Mutating a nanobody against a DUF2794 domain-containing protein

The binder, a nanobody, covers a patch where helices, strands and a loop come together on its target, a DUF2794 domain-containing protein from Alphaproteobacteria. All structures and binding outcomes here are computed, not measured.

Target sequence: MTEQPSSNFFNVKIRSQNRLAAVFPVQFSRRELNDILSIYGTGVINGEWRDYAIDHLGDRAIFSIFRRSSEVPLYRVEKHPALEKRQGLYSVITATGLILKRGHELKNVLKVFDKRKFRVVE

Starting binder: DVQLVESGGGVVQPGGSLRLSCVASGYTFDFLYMGWYRQAPGKEREKVAHILGKSIIGYADSAKGRFTISRDESKNTVYLQMNSLRPEDTAAYYCRAIGYEFLPSYWGQGTLVTVSS

Predicted structure:
């Protein structure tokens, strides 16, 4: 009757605010979440991805994709407004911190998952 | 304000079935997440099943193959069809919803399910 680490196979929310930042945390819009969930759902159907987390932070919003919630995330999809005027508002980042793709349009950044899926199909 | 009201609990014999309903009311009827949780006496609350976004469904291992979560958007209702019930399914069952903007979390007050011979 101890903890159930695998019984909580989806994490939906960790919300935080940085009092030195903007009044509201950075969040994904409904459209942005729908685009991310479209890709996430494909990974769930294929059995490759089992858990997720959504974080709304003072400086960015993060959608984390896990094989299992007890492990480090496989990927993070980030929305980072401070980068909008530089290399882009959105990025996909691996567990080691490697930026797989970044850009100004979320749907284009998410296409990095489409190319990976083609290589993995058996 | 958003309110979630569960119904459909009761007493059933092992092997029986129950269908739980959770009706959402308030200003917002569109949720990012809707799910079912349960808490047996002396145990921690645990997730049973959920729907993320429109159609991404997940189940706890204890529920797979026996329980089915579904949603009727026209009635602002989420269901949990529970088949092949066992005594260990005895618990208070709670509905949870999470909204899109700032991810607010809402809970129902629960409905009791008792499985006993």
């Amino acid at each position: 009757m101890t903890e159930q680490p695998s019984s909580n196979f989806f994490n939906v929310k960790i919300r935080s605010q940085n009092r030195l930042a903007a009044v509201f945390p950075v969040q994904f819009s409904r459209r942005e979440l729908n685009d991310i969930l479209s890709i996430y759902g494909t990974g769930v159907i294929n059995g490759e991805w089992r858990d997720y987390a959504i974080d709304h932070l003072g400086d960015r919003a993060i959608f984390s994709i896990f094989r299992r919630s007890s492990e480090v995330p496989l990927y993070r999809v980030e929305k980072h407004p401070a980068l909008e005027k530089r290399q882009g508002l959105y990025s996909v980042i691996t567990a080691t911190g490697l930026i797989l793709k970044r850009g100004h349009e979320l749907k284009n950044v998410l296409k990095v998952f489409d190319k990976r899926k083609f290589r993995v199909v058996e | 304000d958003v309110q979630l009201v569960e119904s459909g609990g009761g007493v059933v014999q092992p092997g029986g079935s129950l269908r739980l309903s959770c009706v959402a009311s308030g200003y917002t009827f569109d949720f990012l997440y809707m799910g079912w949780y349960r808490q047996a006496p002396g145990k921690e609350r645990e997730k049973v099943a959920h729907i993320l976004g429109k159609s991404i469904i997940g189940y706890a291992d204890s529920a797979k193959g026996r329980f089915t979560i579904s949603r009727d958007e026209s009635k602002n209702t989420v269901y949990l069809q529970m088949n092949s019930l066992r005594p260990e399914d005895t618990a208070a069952y709670y509905c949870r919803a999470i909204g899109y903007e700032f991810l607010p979390s809402y809970w129902g007050q629960g409905t009791l399910v008792t499985v006993s011979s």

Numbering runs sequentially along each chain, without an antibody scheme. Mutations are always in the binder, and each variant is compared with the template, the best design so far.

1. Problem: How would Y33H, in CDR1, change the interaction with the target? Solution: It is predicted to weaken it greatly. Binder Y33 only grazes target V12 and Y52, yet with the smaller, more polar histidine no reliable pose emerges. Such light contacts do not explain the loss. The starting design remains the template.

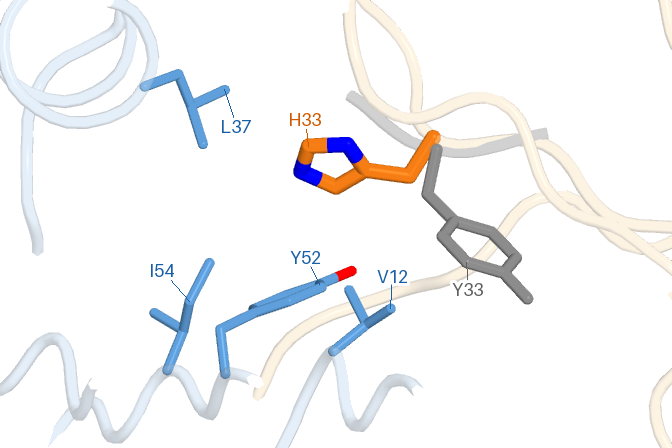
Y33H with target V12, L37, Y52 and I54; in the close-ups, old side chains are gray, new ones orange and target residues blue. Here and below, any dashes link polar atoms that lie close in one sampled model; the text counts only contacts that most of the models share.

2. Problem: Could D30N and L32V in CDR1, with L52M in CDR2, boost affinity for the target? Solution: No, predicted binding falls sharply, and the binder cannot be placed with confidence. D30N removes the charge behind a salt bridge to target R30. L32V shortens a side chain brushing target L33, L37 and I54, while L52M alters one resting against target L37, Y40 and Y52. Any of them could be responsible.

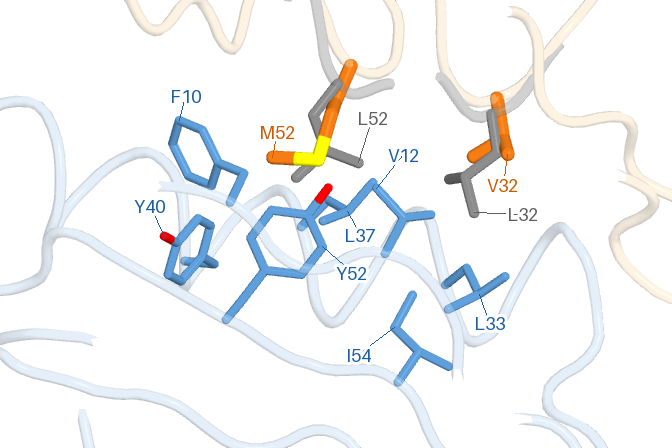
L52M and L32V with target L33, L37, Y40, Y52 and I54.

3. Problem: What verdict would you give L52Y and G53E in CDR2, with S105Q in CDR3? Solution: Very unfavourable; predicted binding drops and the pose becomes uncertain. Tyrosine may crowd the leucine's site among target L37, Y40 and Y52, or glutamate may sit badly where glycine skims hydrophobic target L37. Binder S105 has no lasting contact to lose.

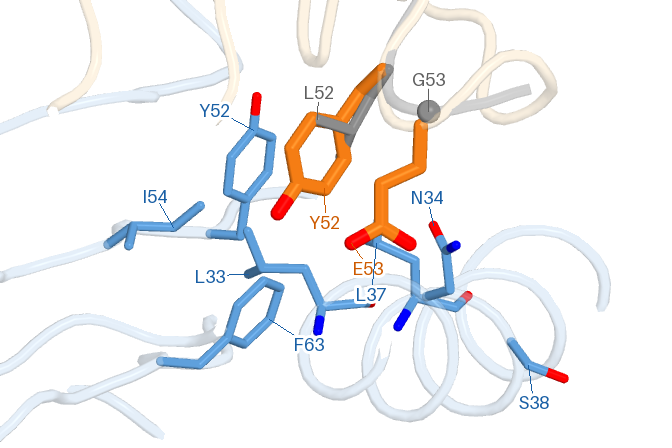
L52Y and G53E with target L33, N34, L37 and Y52.

4. Problem: Would you expect Y100W, in CDR3, to loosen this binder's hold on the target? Solution: No, it is predicted to tighten it. Tyrosine lies against target R30 and L33; tryptophan keeps both and adds N34, so its broader ring probably covers this helix better. The pose shifts, and binder D61 gains a salt bridge to target R50. Binder K47 loses its hydrogen bond to the target F10 backbone, while binder H50 and I98 leave target F9 and V12, respectively. This variant becomes the template.

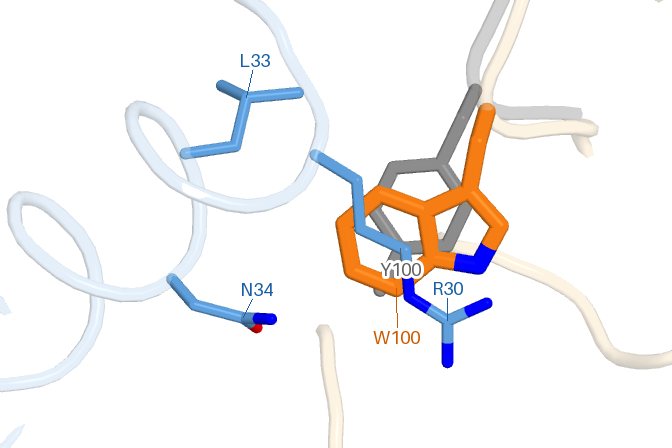
Y100W with target R30, L33 and N34.

5. Problem: How would L103I, in CDR3, change the interaction? Solution: It would weaken it severely, by prediction. Leucine nestles against target I54 and H56 on a strand, whereas isoleucine yields no dependable pose. The two are equally large and similarly hydrophobic, so branching nearer the backbone may be what spoils the fit.

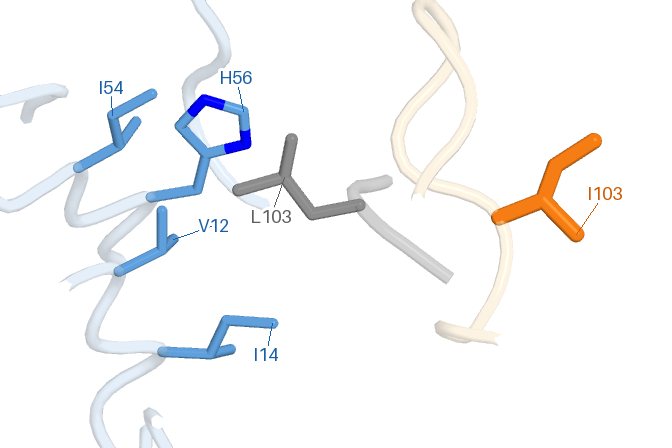
L103I with target V12, I14, I54 and H56.

6. Problem: Could R96I, I98L and E101F, all in CDR3, boost affinity? Solution: No, they likely reduce it greatly, as the model settles on no convincing pose. In the template, binder I98 leans on target F10, binder R96 grazes target N8 and F9, and binder E101 grazes target Q27. Two charges vanish and a hydrophobic contact is reshaped, but these effects cannot be separated.

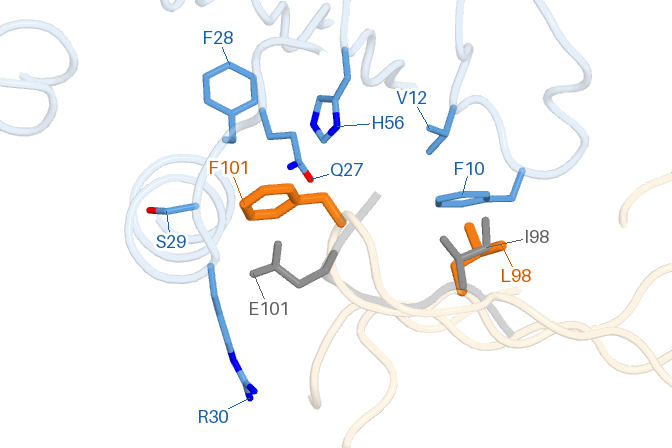
E101F and I98L with target F10, V12, Q27 and R30.

7. Problem: What verdict would you give I98A alone? Solution: Strongly unfavourable; computed binding goes down, leaving no trustworthy pose. Alanine is probably too short to reach target F10 as isoleucine does. The larger side chain might also support CDR3 itself, which contacts with the target cannot reveal.

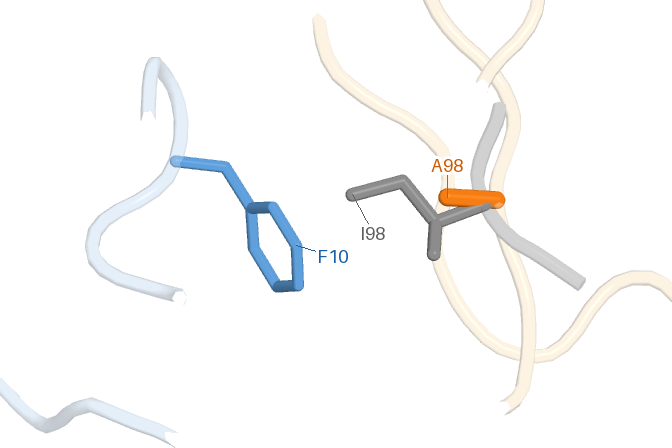
I98A with target F10.

8. Problem: Would you expect Y33E in CDR1, with F102G and P104R in CDR3, to loosen the hold? Solution: No, the modelled hold tightens. Binder Y33, lying against target F10 in this template, gives way to a glutamate that hydrogen-bonds to target Y52. Glycine gives up phenylalanine's packing on target Q27 but keeps the backbone hydrogen bond to it. Neither residue at binder position 104 makes steady contact. The pose shifts, and binder I98 leaves target F10, so that contact is dispensable here. The new hydrogen bond may help, but no mutation can be credited alone. All three join W100 in the template.

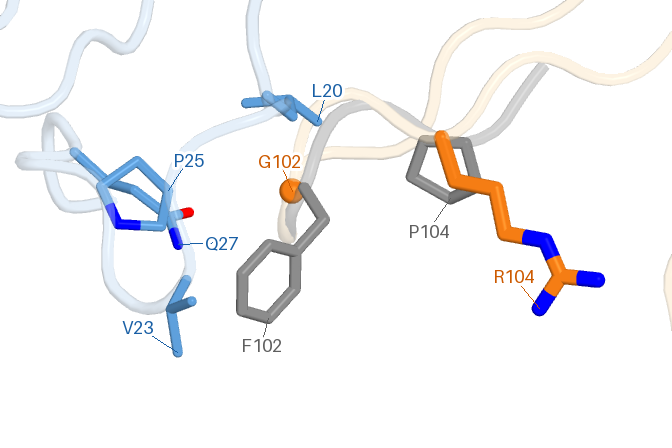
F102G and P104R with target L20, V23, P25 and Q27.

9. Problem: How would L32P in CDR1, I56L in CDR2 and G102L in CDR3 change the interaction? Solution: They are predicted to weaken it drastically, with no secure pose. Proline constrains the backbone where leucine brushes target L37 and I54. I56L reshapes a side chain fitted against target L37, Y40, G41 and V44, and G102L adds bulk beside target Q27. The cause remains unresolved.

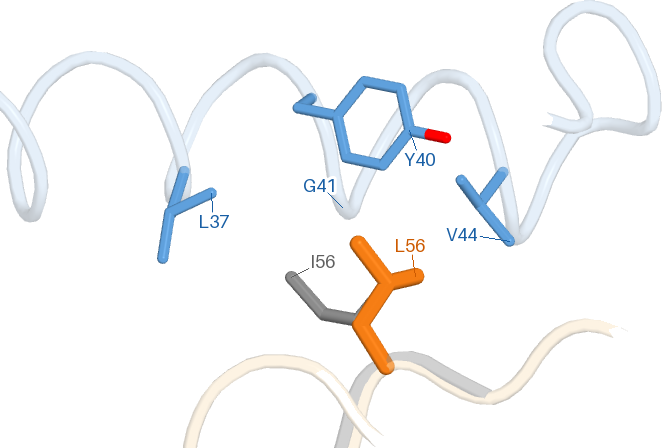
I56L with target L37, Y40, G41 and V44.

10. Problem: Could H50Y in CDR2, with W100L and G102E in CDR3, boost affinity? Solution: No, predicted binding is much lower. In a shifted pose, tyrosine keeps histidine's contact with target Y52, adds target D51, and hydrogen-bonds to target Y40 and the R50 backbone. Binder K47 also gains a salt bridge to target D51. However, leucine retains only target R30, dropping L33 and N34, and glutamate loses the backbone bond to target Q27. The CDR3 losses may outweigh the polar gains.

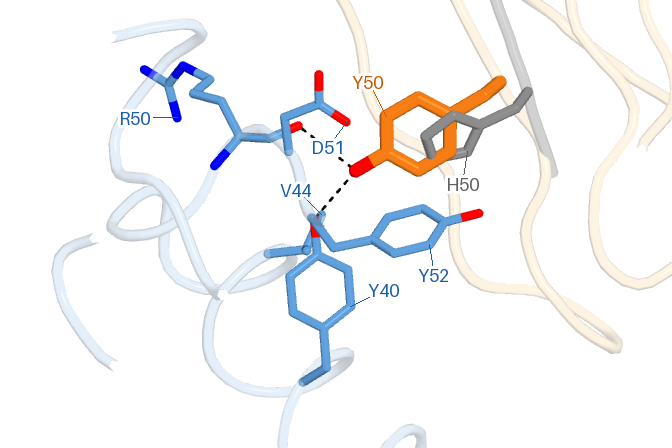
H50Y with target Y40, R50, D51 and Y52.

11. Problem: What verdict would you give L32G alone? Solution: Highly unfavourable; expected binding falls, and no firm pose is found. Leucine makes only glancing contact with target L37 and I54, seemingly too little to explain this. Glycine removes the side chain and frees the backbone, so it may unsettle CDR1.

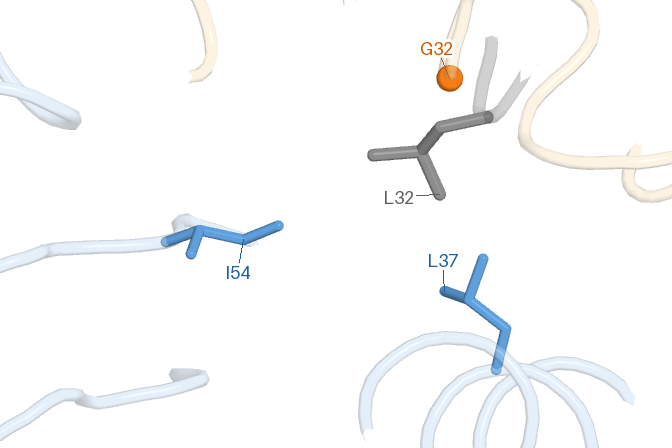
L32G with target L37 and I54.

12. Problem: Would you expect L52T in CDR2, with R96Y and G102W in CDR3, to loosen the hold? Solution: Yes, the predicted hold loosens considerably. The pose shifts, and the smaller, polar threonine keeps target L37 and Y52 but loses Y40. Tryptophan lies against target P25 and Q27 without glycine's backbone hydrogen bond. Binder position 96 has no steady contact before or after. Either loss could contribute.

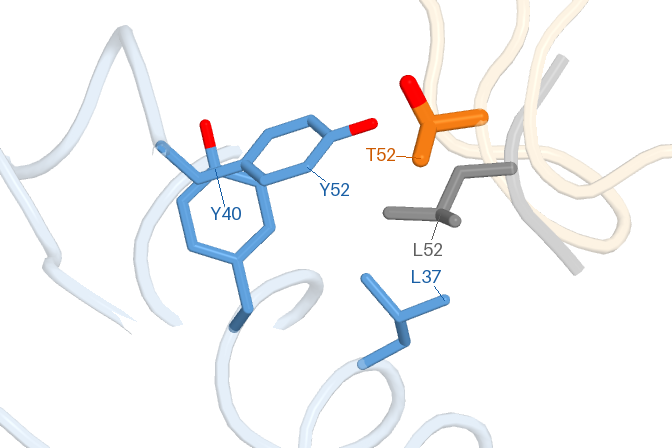
L52T with target L37, Y40 and Y52.

13. Problem: How would L103F change the interaction? Solution: It would weaken it greatly in the model. Phenylalanine keeps target H56 and reaches I14 and L33, but gives up I54. As the pose shifts, binder W100 leaves target N34 and binder G102 loses its bond to target Q27. Together with L103I, this suggests a site that suits leucine's particular shape.

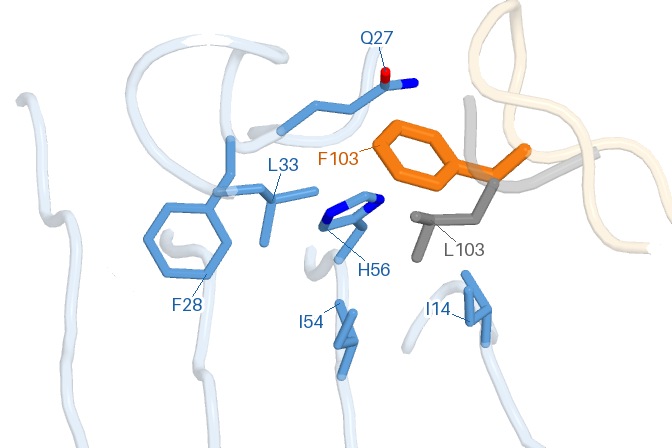
L103F with target I14, L33, I54 and H56.

14. Problem: Could L52I boost affinity? Solution: No, it likely reduces it. Isoleucine meets the same target L37, Y40 and Y52 as leucine, but the pose shifts. Binder I56 loses target L37, and binder G102 loses its bond to target Q27. Different branching seems to reseat the binder at the expense of other contacts.

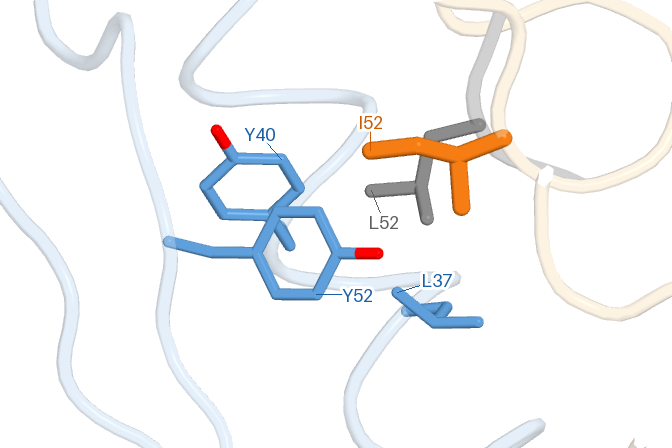
L52I with target L37, Y40 and Y52.

15. Problem: What verdict would you give W100Q? Solution: Very unfavourable; predicted binding goes down. Tryptophan spans target R30, L33 and N34, while glutamine merely brushes R30. The pose shifts, and binder G102 loses its bond to target Q27. Given the results with tyrosine and leucine, this helix appears to favour a broad aromatic face.

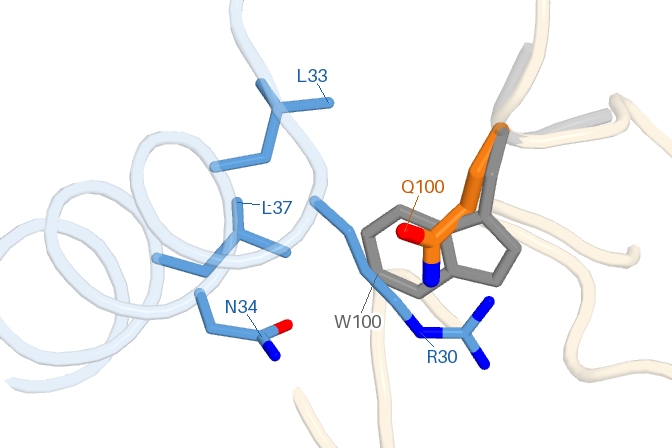
W100Q with target R30, L33, N34 and L37.

16. Problem: Would you expect L52Y, R96N and G102F to loosen the hold? Solution: Yes, the computed hold is far looser, with no credible pose. Binder R96 has no steady contact, and phenylalanine at binder position 102 bonded to target Q27 through its backbone in earlier templates. Tyrosine crowding target L37, Y40 and Y52 is therefore a plausible cause, though L52Y is never tested alone.

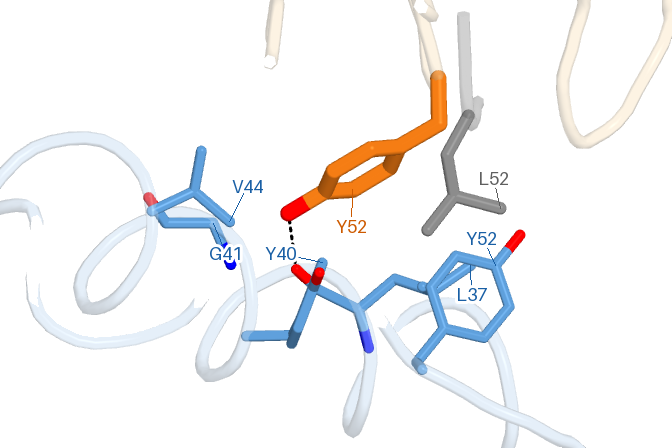
L52Y with target L37, Y40, G41, V44 and Y52.

17. Problem: How would I56S change the interaction? Solution: It is predicted to weaken it greatly. Isoleucine covers target L37, Y40, G41 and V44, where the glycine leaves room for a bulky neighbour. Small, polar serine retains only target Y40, probably leaving this hydrophobic helix face poorly covered. The pose shifts, and binder G102 loses its bond to target Q27.

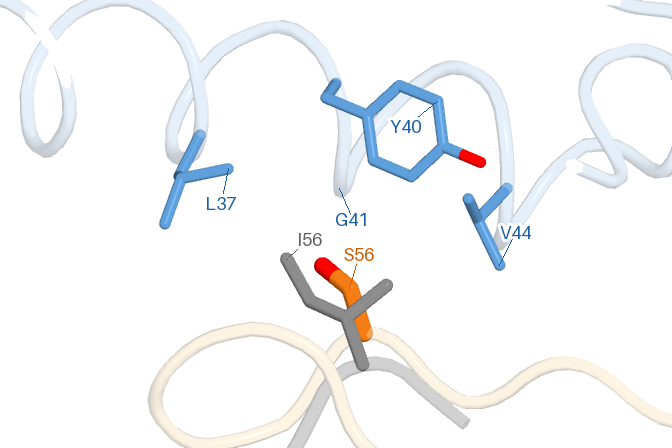
I56S with target L37, Y40, G41 and V44.

18. Problem: Could G102Y boost affinity? Solution: No, binding likely stays about level. Tyrosine preserves the backbone hydrogen bond to target Q27 and also rests its ring on that residue, to no clear benefit. The backbone seems to matter more here than the side chain. The template keeps glycine.

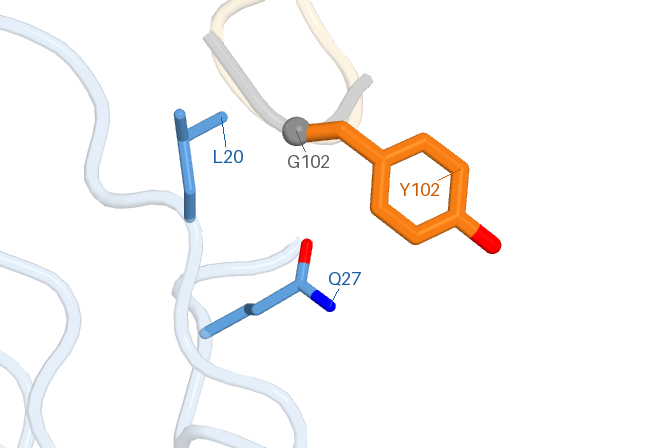
G102Y with target L20 and Q27.

The best design is variant 8, which carries Y33E, Y100W, F102G and P104R. It has a confidently modelled interface and is predicted to bind far better than the starting design.

Final binder: DVQLVESGGGVVQPGGSLRLSCVASGYTFDFLEMGWYRQAPGKEREKVAHILGKSIIGYADSAKGRFTISRDESKNTVYLQMNSLRPEDTAAYYCRAIGWEGLRSYWGQGTLVTVSS

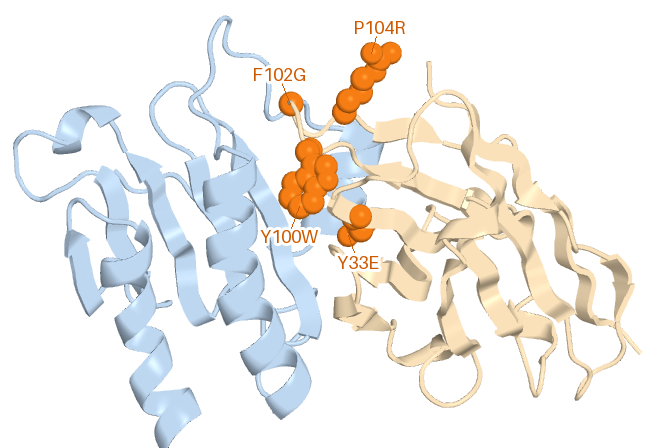
The final complex, with the target pale blue, the binder pale orange and side chains that differ from the start as orange spheres.

Against this target, the predictions favour closely fitted hydrophobic side chains: tryptophan at binder position 100 across target R30, L33 and N34; leucine at 103 against target I54 and H56; leucine at 52 among target L37, Y40 and Y52; and isoleucine at 56 over the helix face from target L37 to V44. They also favour keeping binder L32 and I98, although these touch the target little in the final pose.

Around this core, the preferred design pairs binder D30 with target R30, binder E33 and H50 with target Y52, and binder K47 with target F10, though their separate contributions are untested. Binder position 102 offers its backbone to target Q27, with glycine and tyrosine serving about equally. Binder K64 sits near the like-charged target R50, a possible repulsion that no variant probes.

The predictions argue against shrinking the hydrophobic anchors, enlarging binder L103, or treating isoleucine as interchangeable with leucine at 52 and 103. They also discourage gaining contacts at the cost of CDR3's grip on target L33, N34 and Q27.